Shaping a minibinder against an actinomycete LD-carboxypeptidase

The target was an LD-carboxypeptidase from Actinomycetes, possibly a single domain of it, with this sequence: MESLRYPPKPRPGDRVAVVSPSAGLPAVFPHVYELGLRRLREEFGLEPVEYPTTRALGADPRDRARDVTAAFADPTVTAVLATVGGTT

The starting design was a 94-residue minibinder: DKDLYDFFFSSDEAAKDSNLVLLISFYDTDDEDDEPAYEGPLGFDVDDEEIGEEIAEEVAEGVKKRAKRLGFKSTSVSFSFNGKEVETIFFRLN

Backbone model:
């Protein structure tokens, strides 16, 4: 009964931000990242929104934080997704 | 829903490997001791705790706007640096 009051699931057609707060792993593993974007669009019907640092290798962490902040603040964005990937 | 989280939201393990980890929580109450309605980590690769604090404060402003817009009663950002919790930024929104 104590489930989430607000569903985490975006609906088809919704805009979802894709941010890279730790590292620009889409730049390191572009094929994995492109598969992820394809799944967002094709399996979930979502519109991915990229930011200046999403694919940037070696971006300043403050620029990555600015992107994250903008994603949370954007009223047109339903969800904020962080890219995943192995760093050493 | 679960498959989406598995692909884009890293496990807690991946976020834990980051120097700076922000735990972002949204609450249906104004009591920070209650269970959040939603909670998730974000990891940043930062080697300076002071820069980490600046990042936490900036991200917290964006989180506050989102929580307010979505109708939550409160929200928090807990800032951890190198595995050590440093600070919790908590906003009552009504």
């Amino acid at each position: 009964m104590e489930s989430l009051r607000y569903p985490p699931k975006p609906r088809p057609g919704d805009r979802v931000a894709v941010v890279s707060p730790s590292a620009g792993l889409p730049a390191v593993f572009p094929h994995v990242y492109e598969l992820g974007l394809r799944r967002l669009r094709e399996e979930f019907g979502l519109e991915p929104v990229e930011y200046p640092t999403t694919r940037a290798l070696g971006a300043d962490p403050r620029d990555r934080a600015r992107d994250v902040t903008a994603a949370f603040a954007d009223p047109t964005v339903t969800a904020v997704l962080a890219t995943v990937g192995g760093t050493t | 829903d679960k498959d989406l989280y598995d692909f884009f939201f890293s496990s807690d393990e991946a976020a834990k490997d980051s120097n700076l980890v922000l735990l972002i929580s949204f609450y249906d109450t104004d009591d920070e001791d209650d269970e959040p309605a939603y909670e998730g980590p974000l990891g940043f690769d930062v080697d300076d705790e002071e820069i980490g604090e600046e990042i936490a404060e900036e991200v917290a402003e964006g989180v506050k706007k989102r929580a307010k817009r979505l109708g939550f009663k409160s929200t928090s950002v807990s800032f951890s640096f190198n595995g050590k919790e440093v600070e919790t930024i908590f906003f009552r929104l009504n």

The binder's first helix laid Leu4, Phe7 and Phe8, followed by loop residue Phe9, against a hydrophobic surface that included target Val32, Gly36, Leu40, Phe44 and Leu81. On the binder's third strand, Gly43 made a backbone hydrogen bond with target Ser22, Phe44 sat against target Pro21, Ala65 and Val68, and Leu42 met target Phe72. The binder's third helix ran along the target helix from Pro61 to Ala73, and its Arg66 and Arg69 hydrogen-bonded to the backbone around that helix's end. All structures and outcomes here are computational predictions, untested by experiment. Mutations always refer to the binder, and each variant was built on, and compared with, the best design so far.

The first variant combined L42F and G62N, and its predicted binding was much weaker. Binder Leu42 had rested on target Phe72, while Gly62, in the third helix, lay near target Thr69, Phe72 and Ala73. The variant could not be placed reliably on the target. Both mutations added bulk near the same ring, so crowding is plausible, though neither can be singled out.

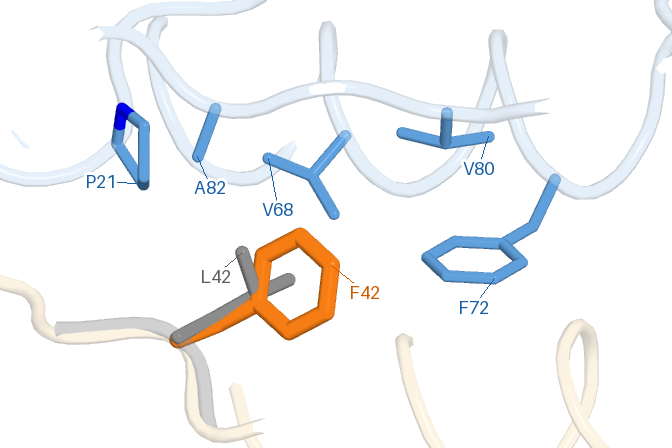
L42F is shown with the old side chain in gray, the new one in orange, and target residues including Pro21, Val68 and Phe72 in blue. Only one of the repeated predictions is pictured each time, with dashes for its possible hydrogen bonds; the text counts only contacts that most of the models share.

Following F44Y and V63I, the modelled complex showed greatly impaired binding. Binder Phe44 had filled a nonpolar site formed by target Pro21, Ala65 and Val68, and binder Val63 had touched target Phe72. No dependable pose emerged. Tyrosine adds a hydroxyl and isoleucine an extra carbon, and either might be awkward in a snug interface.

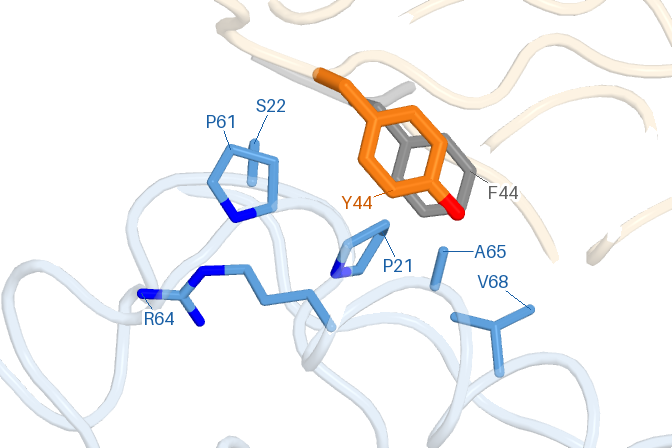
F44Y is shown beside target Pro21, Ala65 and Val68.

E58N and R66K, placed in the third helix, left predicted binding about where it was. Binder Asn58 kept the backbone hydrogen bond to target Thr69 and traded glutamate's packing for a further hydrogen bond to that residue. Binder Lys66 still lay on target Phe72 and bonded to the backbone of Thr78, but lost arginine's bond to Val77. Similar polar groups apparently did similar jobs. The starting design was retained.

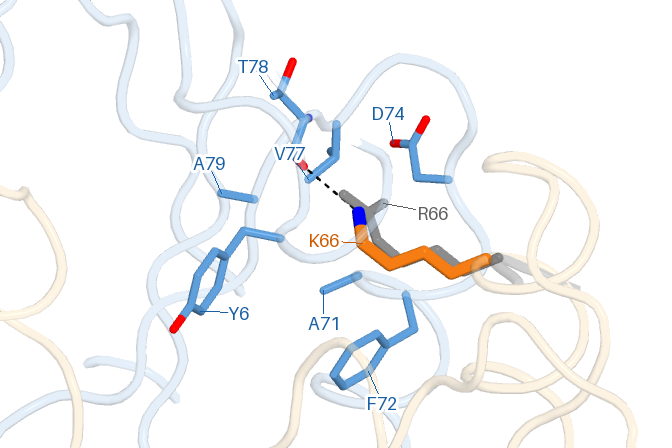
R66K is shown with target Phe72, Val77 and Thr78.

The Y5S and F8Y pair seemed to do little to computed binding. Binder position 5 had no lasting contact with either side chain. Binder Phe8 had lain on target Gly36 and Leu81, whereas Tyr8 sat against target Pro7, Pro10 and Ala79 and hydrogen-bonded to the backbone of Pro8. Binder Leu4 also moved from target Leu40 to Leu46. The first helix seemed to have found another, comparable seat, and the pair was not kept.

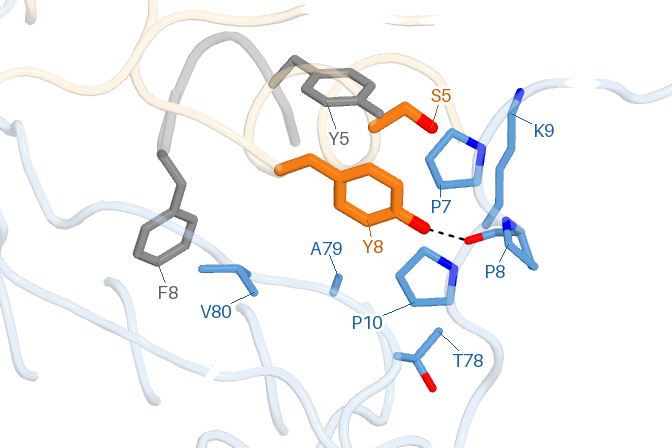
F8Y and Y5S are shown with the old binder laid onto the new pose, near target Pro7, Pro8, Pro10 and Ala79.

Binding after L42Q and D45I was predicted to be much weaker. Binder Leu42 had covered target Phe72, and loop residue Asp45 had leaned on target Ser22. No trustworthy arrangement was found for the variant. A polar amide is a poor substitute for leucine against an aromatic ring, and a branched isoleucine might strain the loop, but both explanations are inferences.

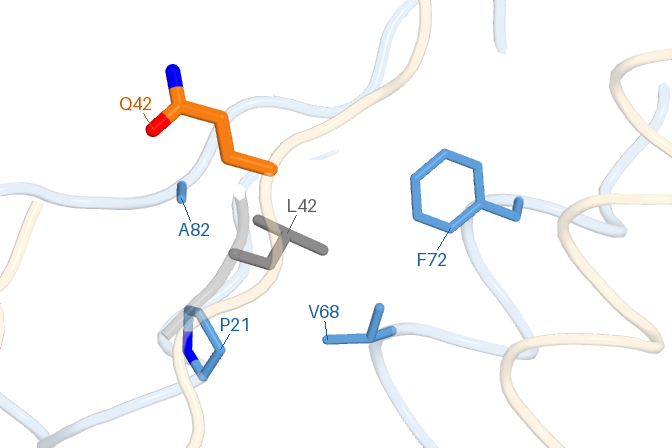
L42Q is shown with the variant laid onto the earlier design's pose, near target Pro21, Val68 and Phe72.

With Y5S and F44M, the complex showed impaired binding in the model. Binder Ser5 again stayed clear of the target. Binder Met44 kept target Pro21 and Ala65 and reached Arg64, but lost Val68. Nearby, binder Leu42 slid from target Phe72 to Pro21, and Gly43 exchanged its backbone-to-backbone bond with target Ser22 for a different hydrogen bond to that residue. Methionine is hydrophobic but lacks a broad, rigid ring, which probably let the strand shift.

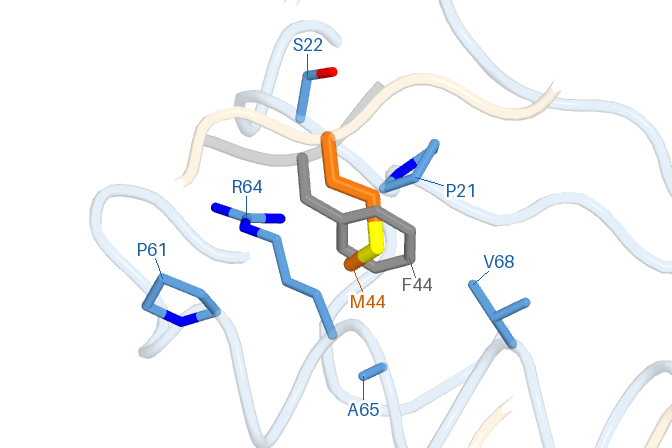
F44M is shown among target Pro21, Arg64, Ala65 and Val68.

Introducing F8L and F44L shifted predicted binding very unfavorably. Binder Leu8 gave up phenylalanine's packing on target Gly36 and Leu81 and only grazed its surroundings. Binder Leu44 held target Pro21 but neither Ala65 nor Val68. Again, binder Leu42 left target Phe72 and the backbone pairing between binder Gly43 and target Ser22 disappeared. The smaller leucines probably underfilled both sites.

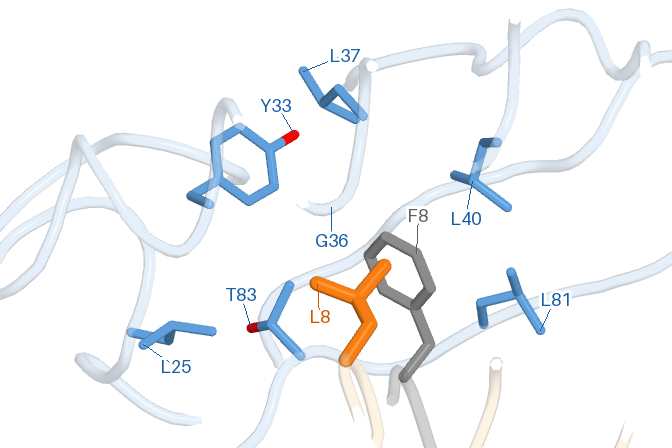
F8L is shown near target Tyr33, Gly36, Leu81 and Thr83.

The F7I and F9Y changes seemed to help computed binding. Binder Phe7 had touched only target Val32, whereas Ile7 nestled against target Gly36, Arg39, Leu40 and Phe44. Binder Tyr9 lost phenylalanine's contact with target Leu81 and merely brushed Val32 and Val84. Binder Phe8 gained target Thr83 and Ala14 gained target Gly85, while Leu4 left target Leu40. A compact, branched side chain may fit well where glycine leaves a hollow in the target helix, although the mutations were not tested separately. This variant became the best design so far.

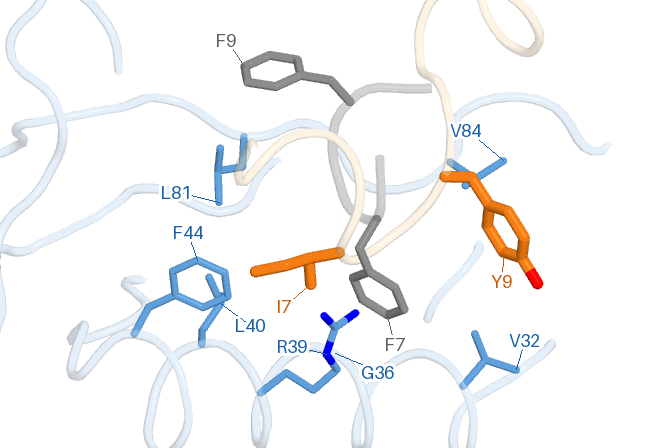
F7I and F9Y are shown with target Val32, Gly36, Arg39, Leu40, Phe44, Leu81 and Val84.

Binding after D1S and A37S was predicted to be stronger. Binder Asp1 had only skimmed target Phe44, and Ser1 made no persistent contact. On the binder's second strand, Ala37 had hardly reached target Tyr6, but Ser37 packed against it and hydrogen-bonded to the backbone of Arg5. Binder Leu70 also bonded to target Arg5, Lys65 met target Ala73, and Phe26 replaced Tyr38 on target Pro7. Binder Ala14 lost target Gly85, and Arg66 lost its bond to target Val77. The small hydroxyl plausibly helped secure the target's N-terminal loop, though D1S may have contributed. Both mutations were carried forward, joining F7I and F9Y.

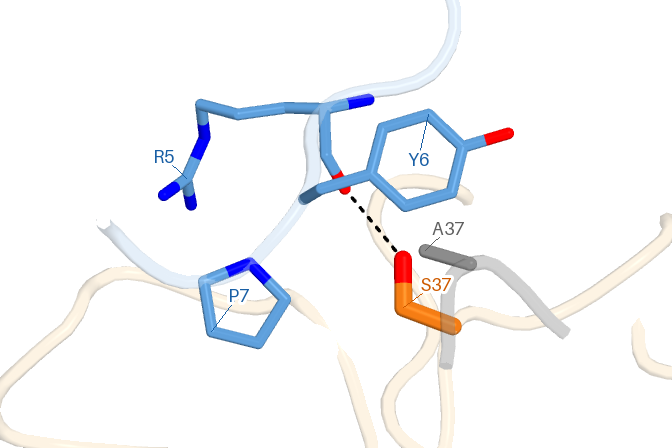
A37S is shown beside target Arg5, Tyr6 and Pro7.

Following E35F and G71L, modelled binding was severely impaired. Both positions lay in binder loops, with Glu35 just reaching target Leu4 and Gly71 hydrogen-bonding through its backbone to target Arg5. The variant had no convincing pose. Glycine allows backbone shapes that leucine cannot easily adopt, so that bond may have been disturbed, though the added phenylalanine could also have been responsible.

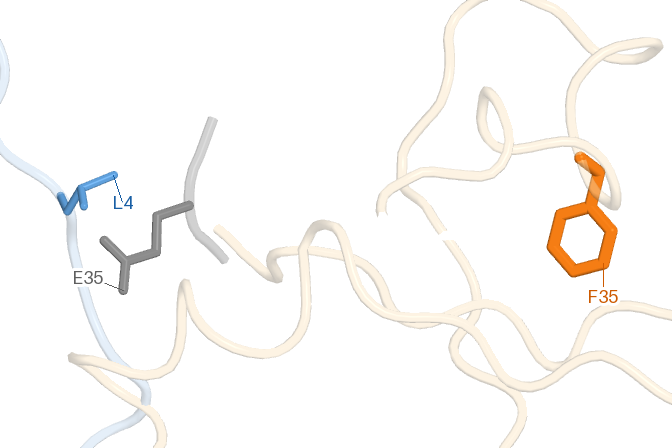
E35F is shown near target Leu4, with the variant laid onto the earlier design's pose.

V46I and V59F, placed in the best design so far, moved predicted binding sharply downward. Binder Ile46 touched target Pro61 as valine had. Binder Phe59 still met target Val68 and Phe72, but packed on Thr69 instead of making a backbone hydrogen bond to it. Despite some gains elsewhere, binder Ile55 lost target Pro61, Gly43 lost its pairing with target Ser22, and Leu4 lost target Leu81. The large ring may have wedged the helices apart.

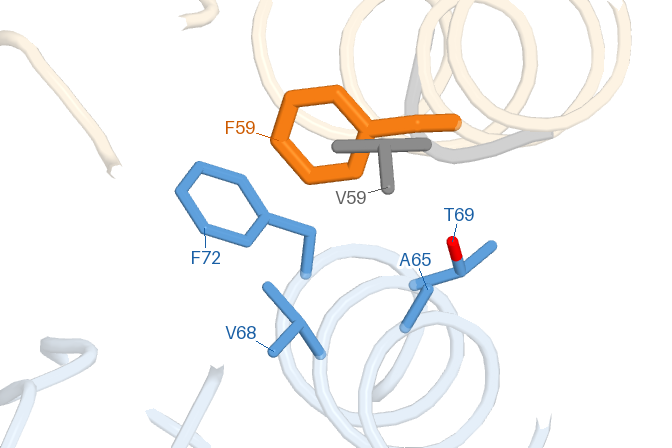
V59F is shown against target Ala65, Val68, Thr69 and Phe72.

The I7T and I55K changes seemed to hurt computed binding badly. Binder Ile7 had occupied the patch around target Gly36 and Leu40, and Ile55 had covered target Pro61 and Ala65. The complex could not be modelled with confidence. Threonine is smaller and more polar than isoleucine, and lysine would bring a charge to a nonpolar contact near target Arg62, so either might have been costly.

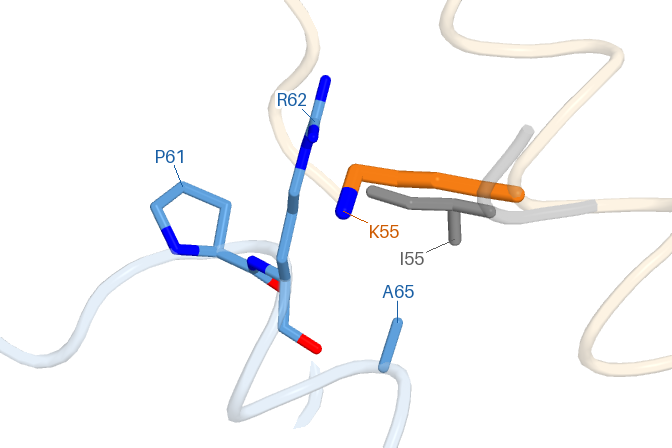
I55K is shown near target Pro61, Arg62 and Ala65.

Predicted binding after D3Q and F44I was far weaker. Binder Gln3, like aspartate, only grazed target Phe44. Binder Ile44 kept target Pro21 but lost Ala65 and Val68, and Gly43 no longer paired with target Ser22. Binder Ser37 and Leu70 also lost contacts with the target's N-terminal loop. A new backbone bond between binder Phe8 and target Val84 evidently did not compensate. Like leucine, isoleucine seemed too short to span the site.

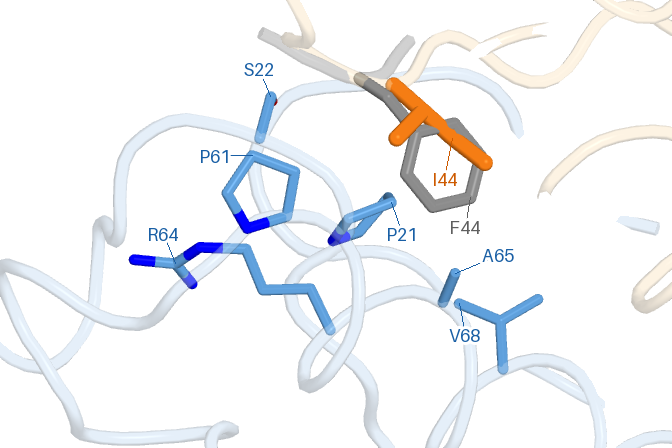
F44I is shown with target Pro21, Ser22, Ala65 and Val68.

With F44R and D45E, the modelled complex showed greatly impaired binding. Binder Arg44 hydrogen-bonded to the backbone of target Pro21 and packed on Pro21 and Pro61, but abandoned Ala65 and Val68 and brought its positive charge close to target Arg64. Binder Glu45 lost aspartate's contact with target Ser22, while Leu42 left target Phe72 and Val46 left target Pro61. Lost packing and charge repulsion probably outweighed the new bond.

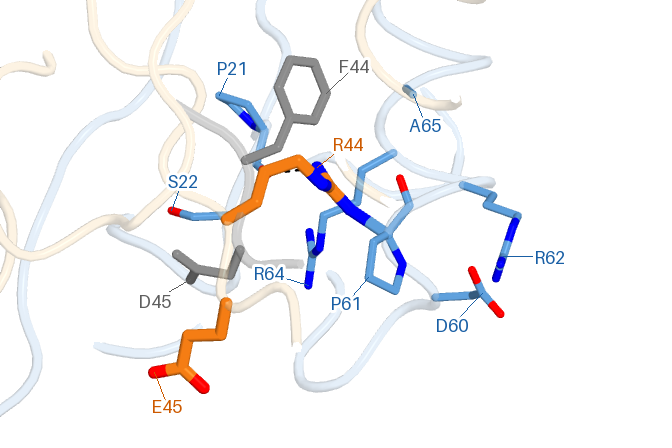
F44R and D45E are shown near target Pro21, Ser22, Pro61 and Arg64.

Introducing F8M and V63L shifted predicted binding unfavorably. By this stage binder Phe8 was nested among target Val18, Tyr33, Gly36, Leu40 and Thr83, whereas Met8 touched only target Leu81. Neighboring Ile7 lost target Leu40, while binder Leu63 kept valine's contact with target Phe72. The contacts point toward the missing ring, although V63L cannot be excluded.

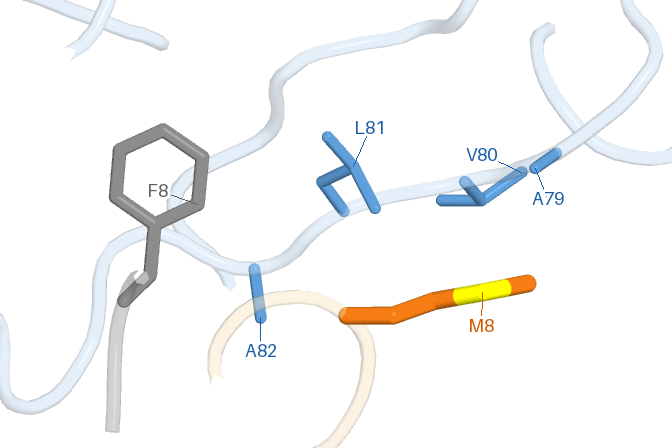
F8M is shown near target Leu81, with the old binder laid onto the new pose.

The F44Y and K65M pair seemed to hurt modelled binding greatly. Binder Met65 touched target Ala73 much as lysine had. Binder Tyr44 kept target Pro21 and Ala65 but lost Val68, and binder Leu42, Phe26 and Ser37 lost their packing on target Phe72, Pro7 and Tyr6, respectively. Together with the earlier F44Y variant, this suggested that a ring alone was not enough and that the site had no place for a hydroxyl.

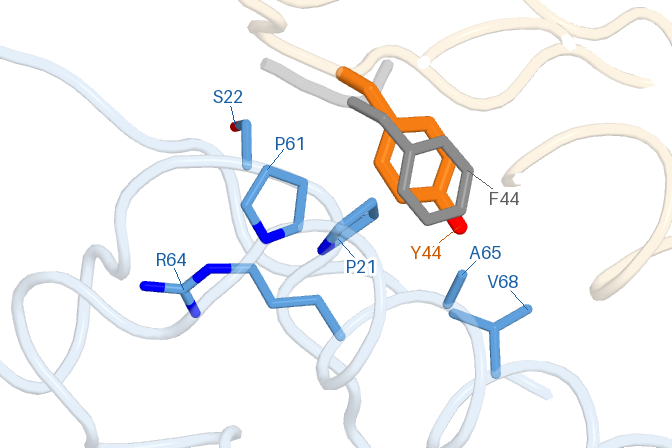
F44Y is shown with target Pro21, Arg64, Ala65 and Val68.

The best design overall carried D1S, F7I, F9Y and A37S. It had a confidently modelled interface and far better predicted binding than the start, with this sequence: SKDLYDIFYSSDEAAKDSNLVLLISFYDTDDEDDEPSYEGPLGFDVDDEEIGEEIAEEVAEGVKKRAKRLGFKSTSVSFSFNGKEVETIFFRLN

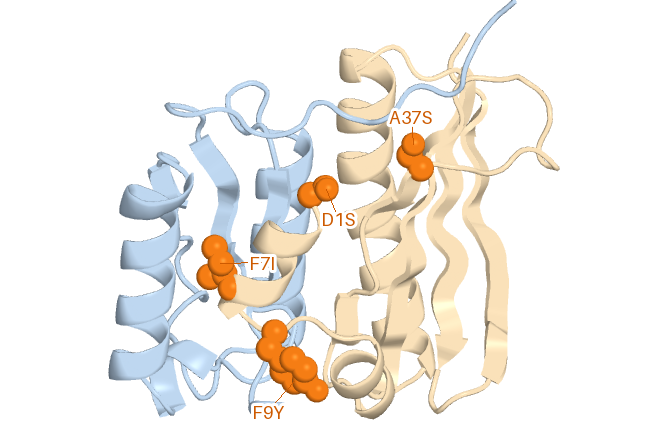
The final complex is shown with the target in pale blue, the binder in pale orange, and side chains that differ from the start as orange spheres.

The predictions favored phenylalanine at binder position 44, spanning target Pro21, Ala65 and Val68, beside the backbone bond from binder Gly43 to target Ser22. Every variant that replaced it fared worse, always with a second mutation present, and each that could be placed lost target Val68. Around it, they favored moderately sized hydrophobic residues, with binder Leu42, Val59 and Val63 on target Phe72 and Ile55 on target Pro61 and Ala65. Variants bringing extra bulk, polarity or charge to these positions did poorly, as did the one enlarging binder Gly62.

In the binder's first helix, the predictions favored isoleucine at position 7, against target Gly36 and Leu40, and an aromatic ring at position 8, where tyrosine was tolerated but variants with leucine or methionine lost ground. At the target's N-terminal loop, they favored a small hydrogen-bonding serine at binder position 37 and keeping Gly71 beside target Arg5, which also formed a salt bridge with binder Asp28. Binder positions 58 and 66 accepted similar polar side chains, and position 5 appeared to matter little.